# An antibody against ribosome silencing factor, mutation by mutation

Let us begin with a tryptophan. It sat in a loop of our target, the ribosome silencing factor of Succinivibrio, offering a broad aromatic face with a helical tyrosine nearby. Our binder was an antibody Fv. Every structure and outcome here was computed, so take them as likely but untested predictions.

The target sequence: MQTENHNTENLLERCLSILSDSKAHDIVNIDVSKASSLCDNAVICTGTSNRHVSAIAKRLEDKLYEYGYKHITLSGEQTGEWVIADLGEVMVHIMQDEVRRRYELDDLFNCMALGEA

The starting antibody: VH: QVQLPESGPRLVKPSETLSLTCSVSGESISSVKLLWTWIRQHPGKGLEWIGNIRASGNTYYSPSLKTRLTISIDTSKNQFYLRLNSATAADTAVYYCARDYVGLDRRGTLIHRMDVWGQGTTVTVSS VL: DIVMTQSPLSLPVTPGEPASISCRSSQSLLLIADRNMLDWYLQKPGQSPQLLIYLASNRFSGVPDRFSGSGSGTYFTLKISRVEAEDVGVYYCMQNYQEPDTFGQGTKVEIK

Here is the predicted structure of the unmutated complex.
């Protein structure tokens, strides 16, 4: 495979750009590669409403499909409370601020990343 | 192995402050994965959630109690506290502290459960 | 506040027979994917509550496999496939979807 590089850095950069273009707030990227066998990066961001959370997730899926990423799994998009987009090497968490603060997800993922050492 | 003994006065006079301590043993109170929670049970009644605190100091209080309620934490003593001002007979209950685990599984999905409870302490508000 | 309603409130049982307790919430407890924010607790006579089931269907460590939880959204069920004498006590459902956490009224299970 020589025509397109699908490594984590390219996927991550595209993901972050799409989230920013979708007006996601407080985008945080955490390297979890040493603690998780399932992905390299957890990306956390906030939407302003259930519909905005779902719209961010949908746009992320559509744009990444245009780049040729075929195995994208969304969970929770129908309610928009908290959506997980499983992109393989990158896992994206999209939620409202209240949910993010309640569970302190940024700290949980940072704790996970440090614990692999 | 984790234990959460509650302690404090068993008799409180009306209008005085109900003050309880939960002493955490067997693990650090400082974990980001843990909420430290107070729950009470009135005589012959069910369970009522009072509020919680994280090691960060963030609290959430039951709306019915929040004007009288303070929950605090002292990480150096591995303890967290309940303070309920202006006690009345309606505050007579068994008070429990509990550990609420909030963490991530290997896939990064939420696990949330209140998996350790103290044995409870009875507080009577009476003259 | 999310209202949790249990049924029945009293459940006399014969040892060896199945038992079923239901819990309804005033709003959906589905937070993410298959994560329904509902726990089941047992308070045995004279004891503090103990966790049986978390996230609607996950058995806590050390809980016998005769206990199972199911349901999603606003309706949940705890089942005991074969009731034993040590299963007597008050069973509570609880939601931790939204603070304040709220409990059902309790279901008293006793041997008839």
């Amino acid at each position: 495979m020589q025509t397109e590089n699908h490594n984590t850095e390219n996927l991550l950069e595209r993901c972050l750009s799409i989230l920013s273009d979708s007006k996601a707030h407080d985008i945080v990227n955490i390297d979890v590669s040493k603690a998780s066998s399932l992905c390299d990066n957890a990306v956390i961001c906030t939407g302003t409403s259930n519909r905005h959370v779902s719209a961010i997730a949908k746009r992320l899926e559509d744009k990444l499909y245009e780049y040729g990423y075929k195995h994208i799994t969304l969970s929770g998009e129908q309610t928009g409370e908290w959506v997980i987009a499983d992109l393989g090497e990158v896992m994206v968490h999209i939620m409202q601020d209240e949910v993010r603060r309640r569970y302190e997800l940024d700290d949980l993922f940072n704790c996970m990343a440090l614990g692999e050492a | 192995q984790v234990q959460l003994p509650e302690s404090g006065p068993r008799l409180v006079k009306p209008s005085e402050t109900l003050s309880l301590t939960c002493s955490v043993s067997g693990e650090s109170i400082s974990s980001v994965k843990l909420l430290w929670t107070w729950i009470r049970q009135h005589p012959g009644k069910g369970l009522e959630w009072i509020g919680n605190i994280r090691a960060s100091g963030n609290t959430y209080y039951s709306p019915s109690l929040k004007t009288r309620l303070t929950i605090s934490i002292d990480t150096s003593k591995n303890q967290f506290y309940l303070r309920l001002n202006s006690a009345t007979a309606a505050d007579t209950a068994v008070y429990y502290c509990a550990r609420d685990y909030v963490g991530l599984d290997r896939r990064g999905t939420l696990i949330h459960r209140m998996d350790v409870w103290g044995q409870g302490t009875t507080v009577t508000v009476s003259s | 506040d999310i209202v949790m309603t249990q049924s029945p409130l009293s459940l006399p049982v014969t040892p060896g027979e199945p038992a079923s307790i239901s819990c309804r919430s005033s709003q959906s407890l589905l937070l993410i994917a298959d994560r329904n924010m509902l726990d089941w607790y047992l308070q045995k006579p004279g004891q503090s509550p103990q966790l049986l089931i978390y996230l609607a269907s996950n058995r806590f460590s050390g809980v016998p496999d005769r206990f199972s939880g199911s349901g999603s959204g606003t309706y949940f069920t705890l089942k005991i496939s074969r009731v034993e004498a040590e299963d007597v006590g008050v069973y509570y459902c609880m939601q931790n979807y939204q603070e304040p956490d709220t409990f059902g009224q309790g279901t008293k299970v006793e041997i008839k």

H: and L: mark the heavy and light chains, each numbered sequentially, and residues without a prefix belong to the target. That tryptophan was Trp82, and the tyrosine Tyr103. Each variant was built on, and compared with, the best design so far, the parent sequence.

## H: arginine 54 to lysine, H: valine 102 to glutamine, L: tyrosine 97 to phenylalanine

Together, these mutations were predicted to diminish binding. In CDR-H2, H:Lys54 kept the salt bridge to Glu104 but lost Tyr103 and a hydrogen bond to the Arg102 backbone. L:Phe97 also lost its bond to Arg102, and H:Arg107 its salt bridge to Asp86. A new bond from H:Gln102 to the Tyr103 backbone apparently could not compensate.

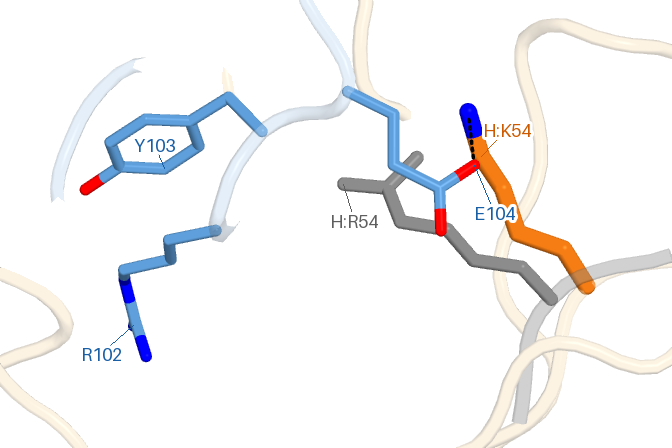
H: arginine 54 to lysine beside Arg102, Tyr103 and Glu104, with the old side chain gray, the new one orange and the target blue. In every panel, a dashed line is a polar contact in that particular model; the description keeps to bonds found in a majority of the models.

## H: aspartate 105 to leucine, H: leucine 110 to phenylalanine, L: isoleucine 32 to phenylalanine

This variant ranked far lower, and its complex could not be modelled reliably. In the parent sequence, H:Asp105 only grazed Met112, but H:Leu110 lay against Trp82 and Tyr103, and L:Ile32 against Trp82 and Ile84. Two added rings may have crowded the tryptophan.

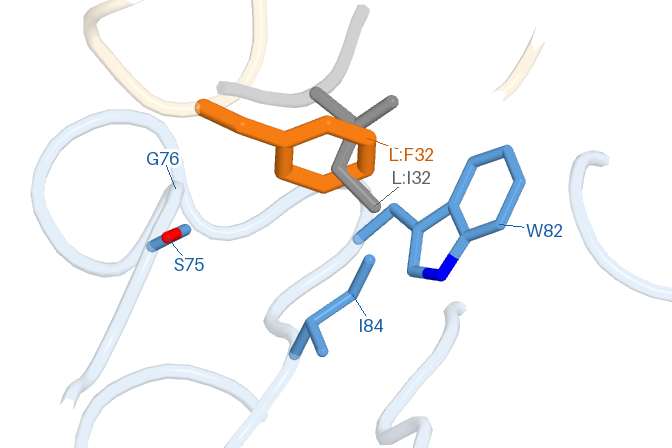
L: isoleucine 32 to phenylalanine, with Ser75, Gly76, Trp82 and Ile84.

## L: tyrosine 97 to lysine

Predicted binding was improved by this single CDR-L3 mutation. The tyrosine had simply rested against Glu81. Lysine formed a salt bridge with it and preserved the hydrogen bond from its own backbone to Arg102. Pairing that negative charge probably explains the gain, and L:Lys97 was carried forward.

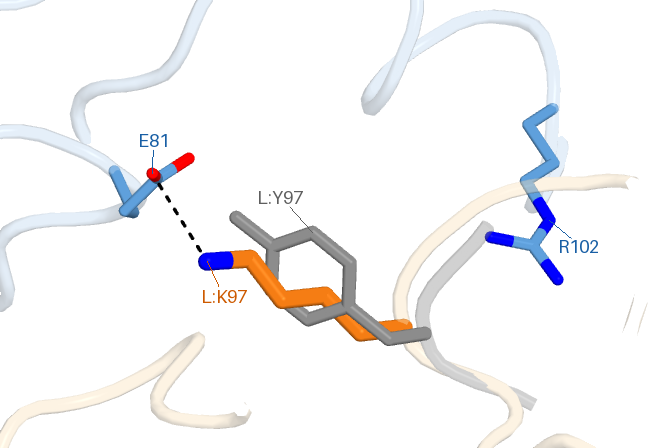
L: tyrosine 97 to lysine, with Glu81 and Arg102.

## H: leucine 104 to tyrosine

Computed binding went down sharply with this CDR-H3 mutation, leaving no dependable binding geometry. The leucine had nestled against the helical residues Leu108 and Phe109. That greasy surface may have had no room for a longer, rigid ring tipped with a hydroxyl.

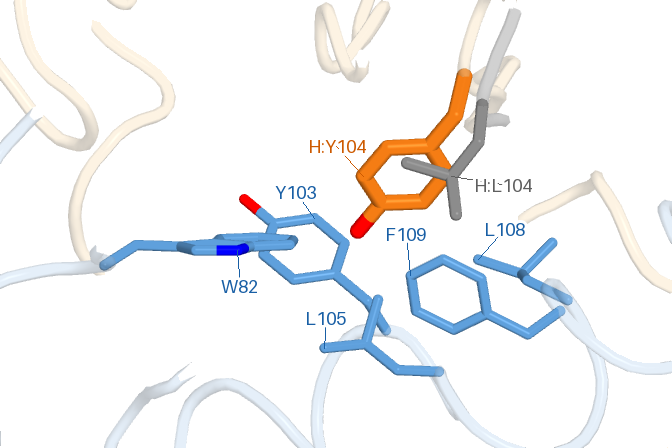
H: leucine 104 to tyrosine, laid onto the earlier design's pose, with Trp82, Tyr103, Leu105, Leu108 and Phe109.

## H: arginine 54 to histidine, L: isoleucine 32 to valine, L: asparagine 58 to lysine

Here predicted binding was essentially unchanged. H:His54 still touched Glu104 but gave up Tyr103 and the hydrogen bonds to the target's backbone. L:Val32 held Trp82 without Ile84, while L:Lys58, in CDR-L2, made no lasting contact. A hydrogen bond gained between H:Arg106 and Ser37 may have offset the losses. The parent sequence stayed.

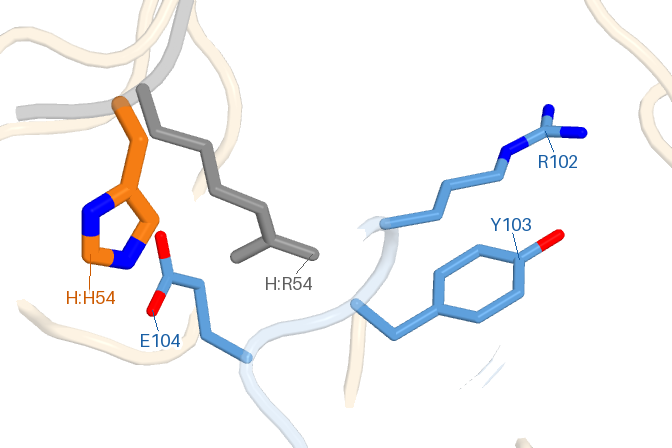
H: arginine 54 to histidine, with Arg102, Tyr103 and Glu104.

## H: asparagine 58 to isoleucine, H: leucine 104 to asparagine, L: glutamate 99 to alanine

The combination was predicted to diminish binding greatly, and its placement was uncertain. Isoleucine could not reproduce the hydrogen bond from H:Asn58 to Glu104, and alanine shortened a side chain that had met Arg102. Meanwhile, a polar amide replaced the leucine facing Leu108 and Phe109. Any of these could have contributed.

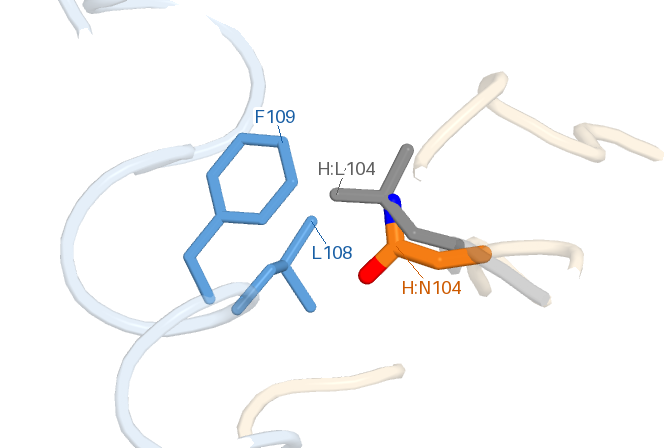
H: leucine 104 to asparagine, with Leu108 and Phe109.

## H: asparagine 58 to methionine, H: arginine 106 to tyrosine, H: arginine 107 to threonine

These three ranked far lower, with no trustworthy model of the complex. Again the amide that bonded to Glu104 was removed. CDR-H3 also lost H:Arg107, which had leaned on Leu38, and H:Arg106, which skimmed the same target loop. Either the missing bond or the altered charge might have mattered.

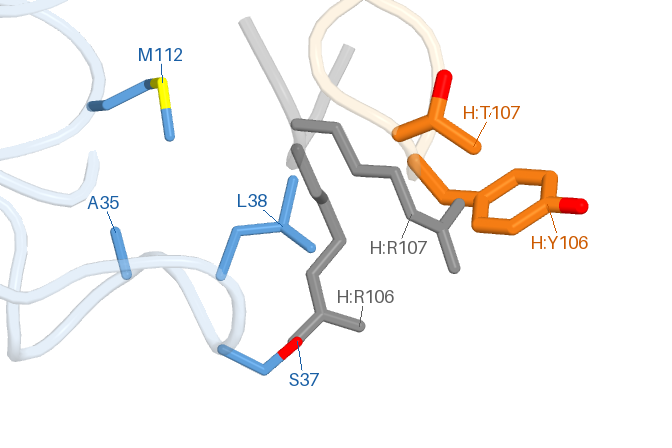
H: arginine 107 to threonine and H: arginine 106 to tyrosine, with Ala35, Ser37, Leu38 and Met112.

## H: tyrosine 60 to leucine, H: leucine 110 to isoleucine, L: isoleucine 32 to threonine

Predicted binding was greatly reduced. Yet H:Ile110 still met Trp82 and Tyr103, H:Leu60 newly brushed Arg102, and L:Met37 gained contact with Tyr103. The visible loss was at L:Thr32, which only grazed Trp82 and Ile84. A small polar residue may suit that hydrophobic surface poorly, though the contacts hardly explain so large a drop.

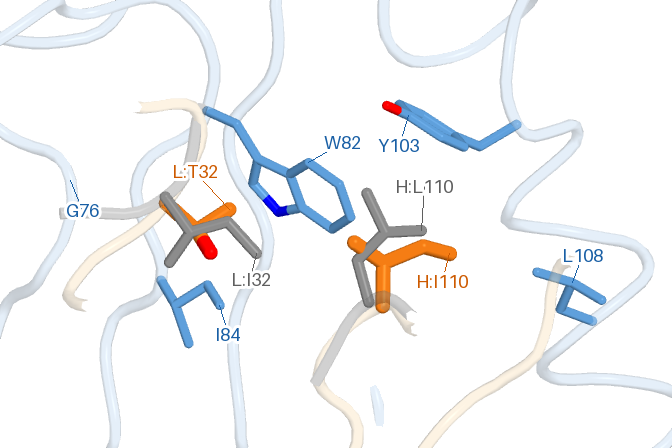
H: leucine 110 to isoleucine and L: isoleucine 32 to threonine, with Gly76, Trp82, Ile84, Tyr103 and Leu108.

## H: lysine 33 to tyrosine

With tyrosine at this CDR-H1 position, computed binding went down. Lysine had touched Leu108 and hydrogen-bonded to the backbone of the terminal Ala117. Tyrosine spread across Leu108, Cys111 and Ala117 and bonded to the Glu116 backbone, but H:Val102 lost Tyr103. Perhaps a positive charge better suited the target's acidic tail.

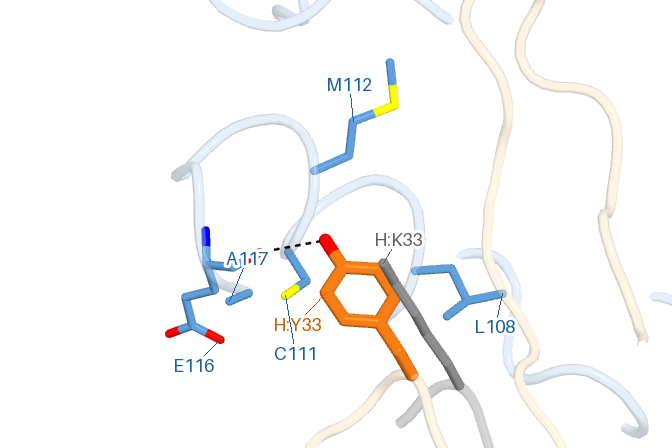
H: lysine 33 to tyrosine, with Leu108, Cys111, Met112, Glu116 and Ala117.

## L: leucine 31 to valine

Shortening this CDR-L1 residue made the design rank lower. Leucine had lightly touched Glu81, Trp82 and Tyr103. Valine settled against Trp82 alone and added a hydrogen bond between their backbones. That looks attractive, but leucine's reach across both aromatic residues may have been worth more.

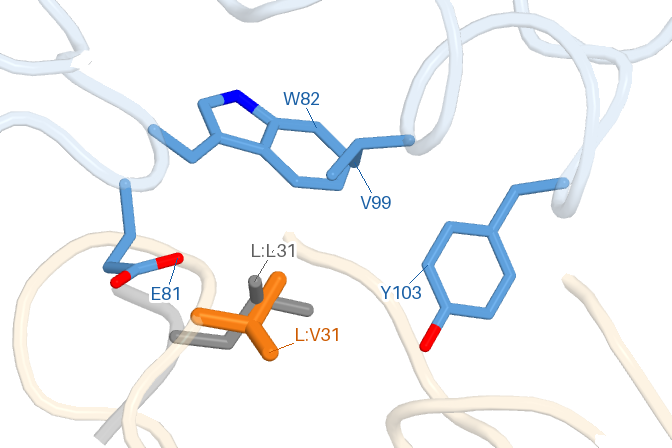
L: leucine 31 to valine, with Glu81, Trp82, Val99 and Tyr103.

## H: glycine 108 to asparagine, L: leucine 30 to phenylalanine, L: leucine 31 to isoleucine

For this set, predicted binding was reduced. H:Asn108 hydrogen-bonded to Ser36 and touched Leu38, while L:Phe30 remained marginal at Glu81. L:Ile31, like valine before it, engaged only Trp82, hinting that branching near the backbone fitted poorly there. Elsewhere, H:Tyr60 gained Arg101 and L:Met37 gained Tyr103, but H:Val102 lost Tyr103 and L:Ala33 lost Ser75.

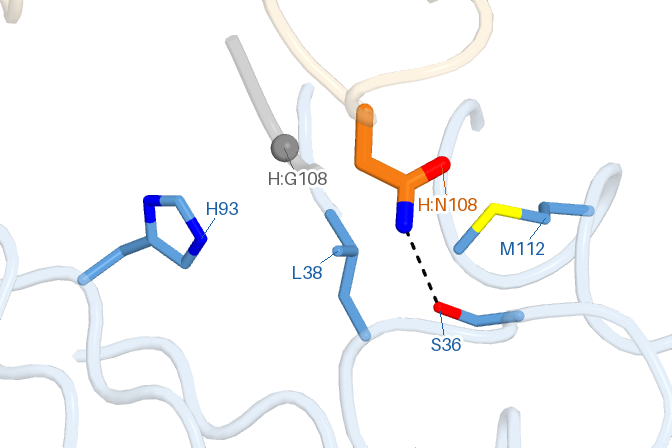
H: glycine 108 to asparagine, with Ser36, Leu38, His93 and Met112.

## H: tyrosine 60 to tryptophan

The larger ring left predicted binding about the same. Tyrosine had made no persistent contact from this CDR-H2 position, and tryptophan merely brushed Arg102 and Glu104. It presumably buried too little surface to help, and was not kept.

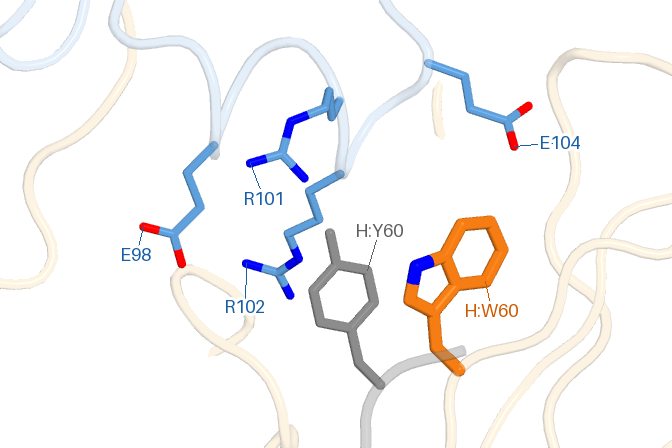
H: tyrosine 60 to tryptophan, with Glu98, Arg101, Arg102 and Glu104.

## H: glycine 108 to methionine, L: isoleucine 32 to valine, L: asparagine 96 to aspartate

This trio was predicted to boost binding. Where glycine had only skimmed Ile84 and His93, H:Met108 reached a hydrophobic pocket formed by the target's Val32, Cys39, Met91, Phe109 and Met112. L:Val32 retained Trp82 and Ile84, and the backbone of L:Asp96 hydrogen-bonded to Arg102 and Tyr103. L:Met37 gained Tyr103, while L:Ala33 lost Ser75. Filling the pocket is an appealing explanation, but it was not tested alone. All three mutations entered the parent sequence.

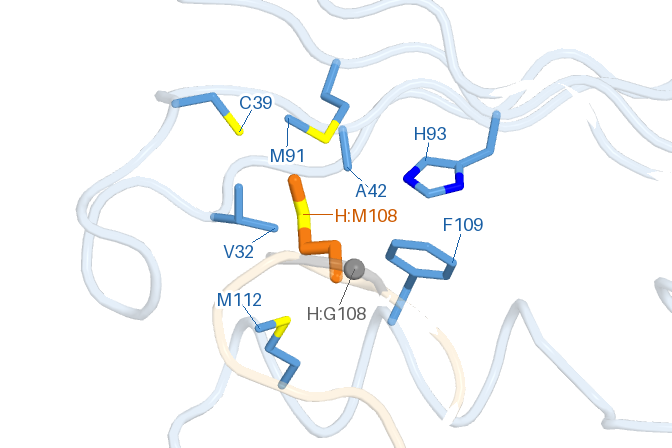
H: glycine 108 to methionine, with the target's Val32, Cys39, Ala42, Met91, His93, Phe109 and Met112.

## H: methionine 108 to phenylalanine

Computed binding held about level. The ring kept the target's Val32, Phe109 and Met112 and lost Cys39 and Met91, while its backbone bonded to His93. Contacts elsewhere shifted both ways, with H:Ser56 bonding to Glu104 and L:Met37 leaving Tyr103. The pocket seemed to accept either large hydrophobic residue, and methionine stayed.

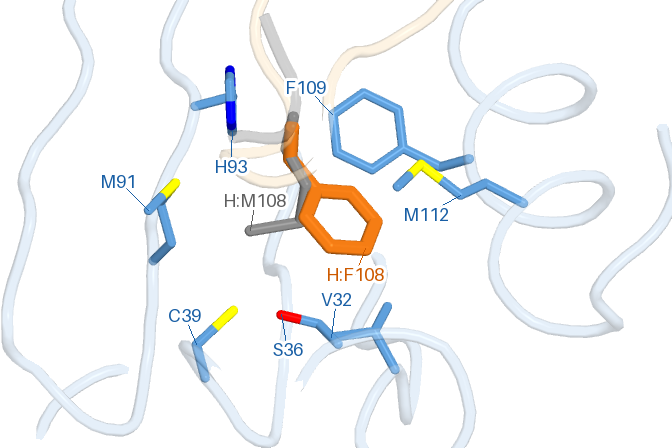
H: methionine 108 to phenylalanine, with the target's Val32, Ser36, Cys39, Met91, His93, Phe109 and Met112.

## H: arginine 54 to phenylalanine, H: aspartate 100 to alanine, L: alanine 33 to leucine

With these mutations, computed binding went up. H:Phe54 surrendered the Glu104 salt bridge and the bond to the Arg102 backbone, but lay against Tyr103 and Glu104, and H:Ser56 gained a hydrogen bond to that glutamate. L:Leu33 reached Ile84, whereas alanine had just grazed Ser75. Neither residue at H:100 made lasting contact. Added nonpolar contact may have outweighed the lost charge pair, though the credit cannot be divided. All three were carried forward.

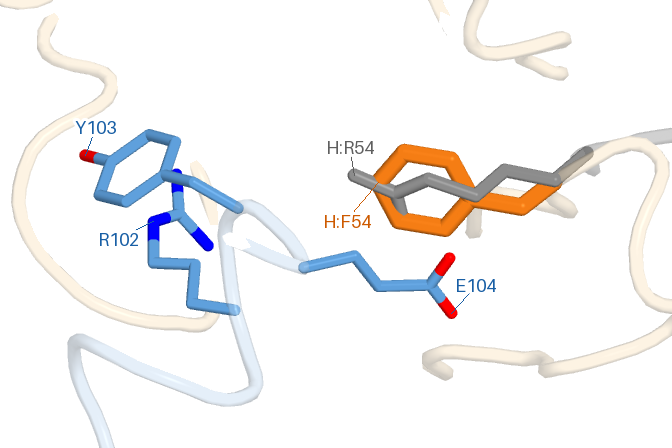
H: arginine 54 to phenylalanine, with Arg102, Tyr103 and Glu104.

## H: tyrosine 60 to histidine, H: histidine 112 to methionine, L: glutamate 99 to serine

The variant ranked alongside the parent sequence. H:His60 lost the hydrogen bond that tyrosine by then made to the Arg101 backbone, but H:Asn58 picked one up, possibly compensating. H:Met112 covered Tyr103 as histidine had, and L:Ser99 stayed peripheral to Arg102. None was retained.

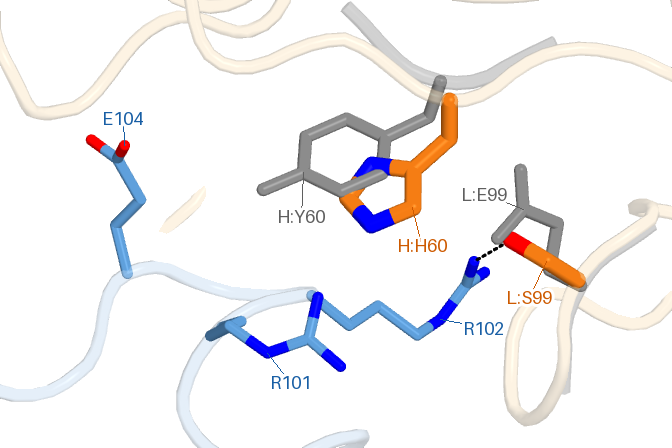
H: tyrosine 60 to histidine and L: glutamate 99 to serine, with Arg101, Arg102 and Glu104.

## The resulting design

The best design carried H:Phe54, H:Ala100, H:Met108, L:Val32, L:Leu33, L:Asp96 and L:Lys97. It ranked far higher than the start, and its interface was predicted with confidence.

Its sequence: VH: QVQLPESGPRLVKPSETLSLTCSVSGESISSVKLLWTWIRQHPGKGLEWIGNIFASGNTYYSPSLKTRLTISIDTSKNQFYLRLNSATAADTAVYYCARAYVGLDRRMTLIHRMDVWGQGTTVTVSS VL: DIVMTQSPLSLPVTPGEPASISCRSSQSLLLVLDRNMLDWYLQKPGQSPQLLIYLASNRFSGVPDRFSGSGSGTYFTLKISRVEAEDVGVYYCMQDKQEPDTFGQGTKVEIK

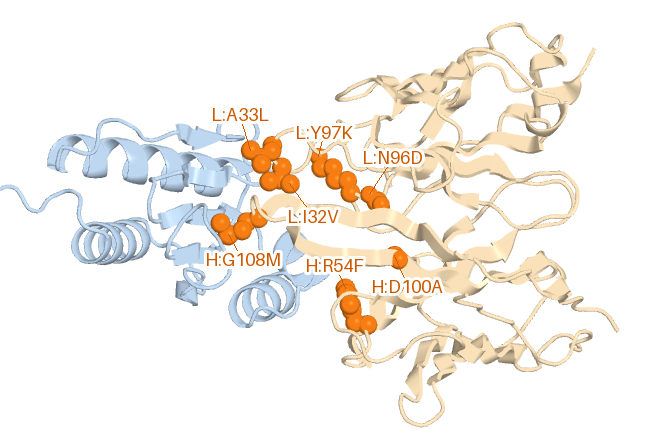
The whole final complex, target pale blue and binder pale orange, with side chains that differ from the start as orange spheres.

## What this target wants

So we return to Trp82. The predictions favored surrounding it, Tyr103 and Ile84 with medium-sized aliphatic side chains: leucine at H:110, L:31 and L:33, and valine or isoleucine at L:32. Phenylalanine at H:54 also met Tyr103. They favored leucine at H:104 against Leu108 and Phe109, and methionine or phenylalanine at H:108 in the adjoining pocket.

Around this core, the models preferred polar partners: lysine at L:97 for Glu81, lysine at H:33 for the tail, and hydrogen bonds from H:Ser56 and H:Asn58 to Glu104. Arg102 was held by the backbones of L:Asp96 and L:Lys97 and a salt bridge from L:Asp101.

The clearest things to avoid, each predicted from a single mutation, were tyrosine at H:104 or H:33 and valine at L:31. Replacing H:Asn58 or H:Leu110, or putting a ring or polar group at L:32, also looked risky, but those changes were only ever modelled alongside others.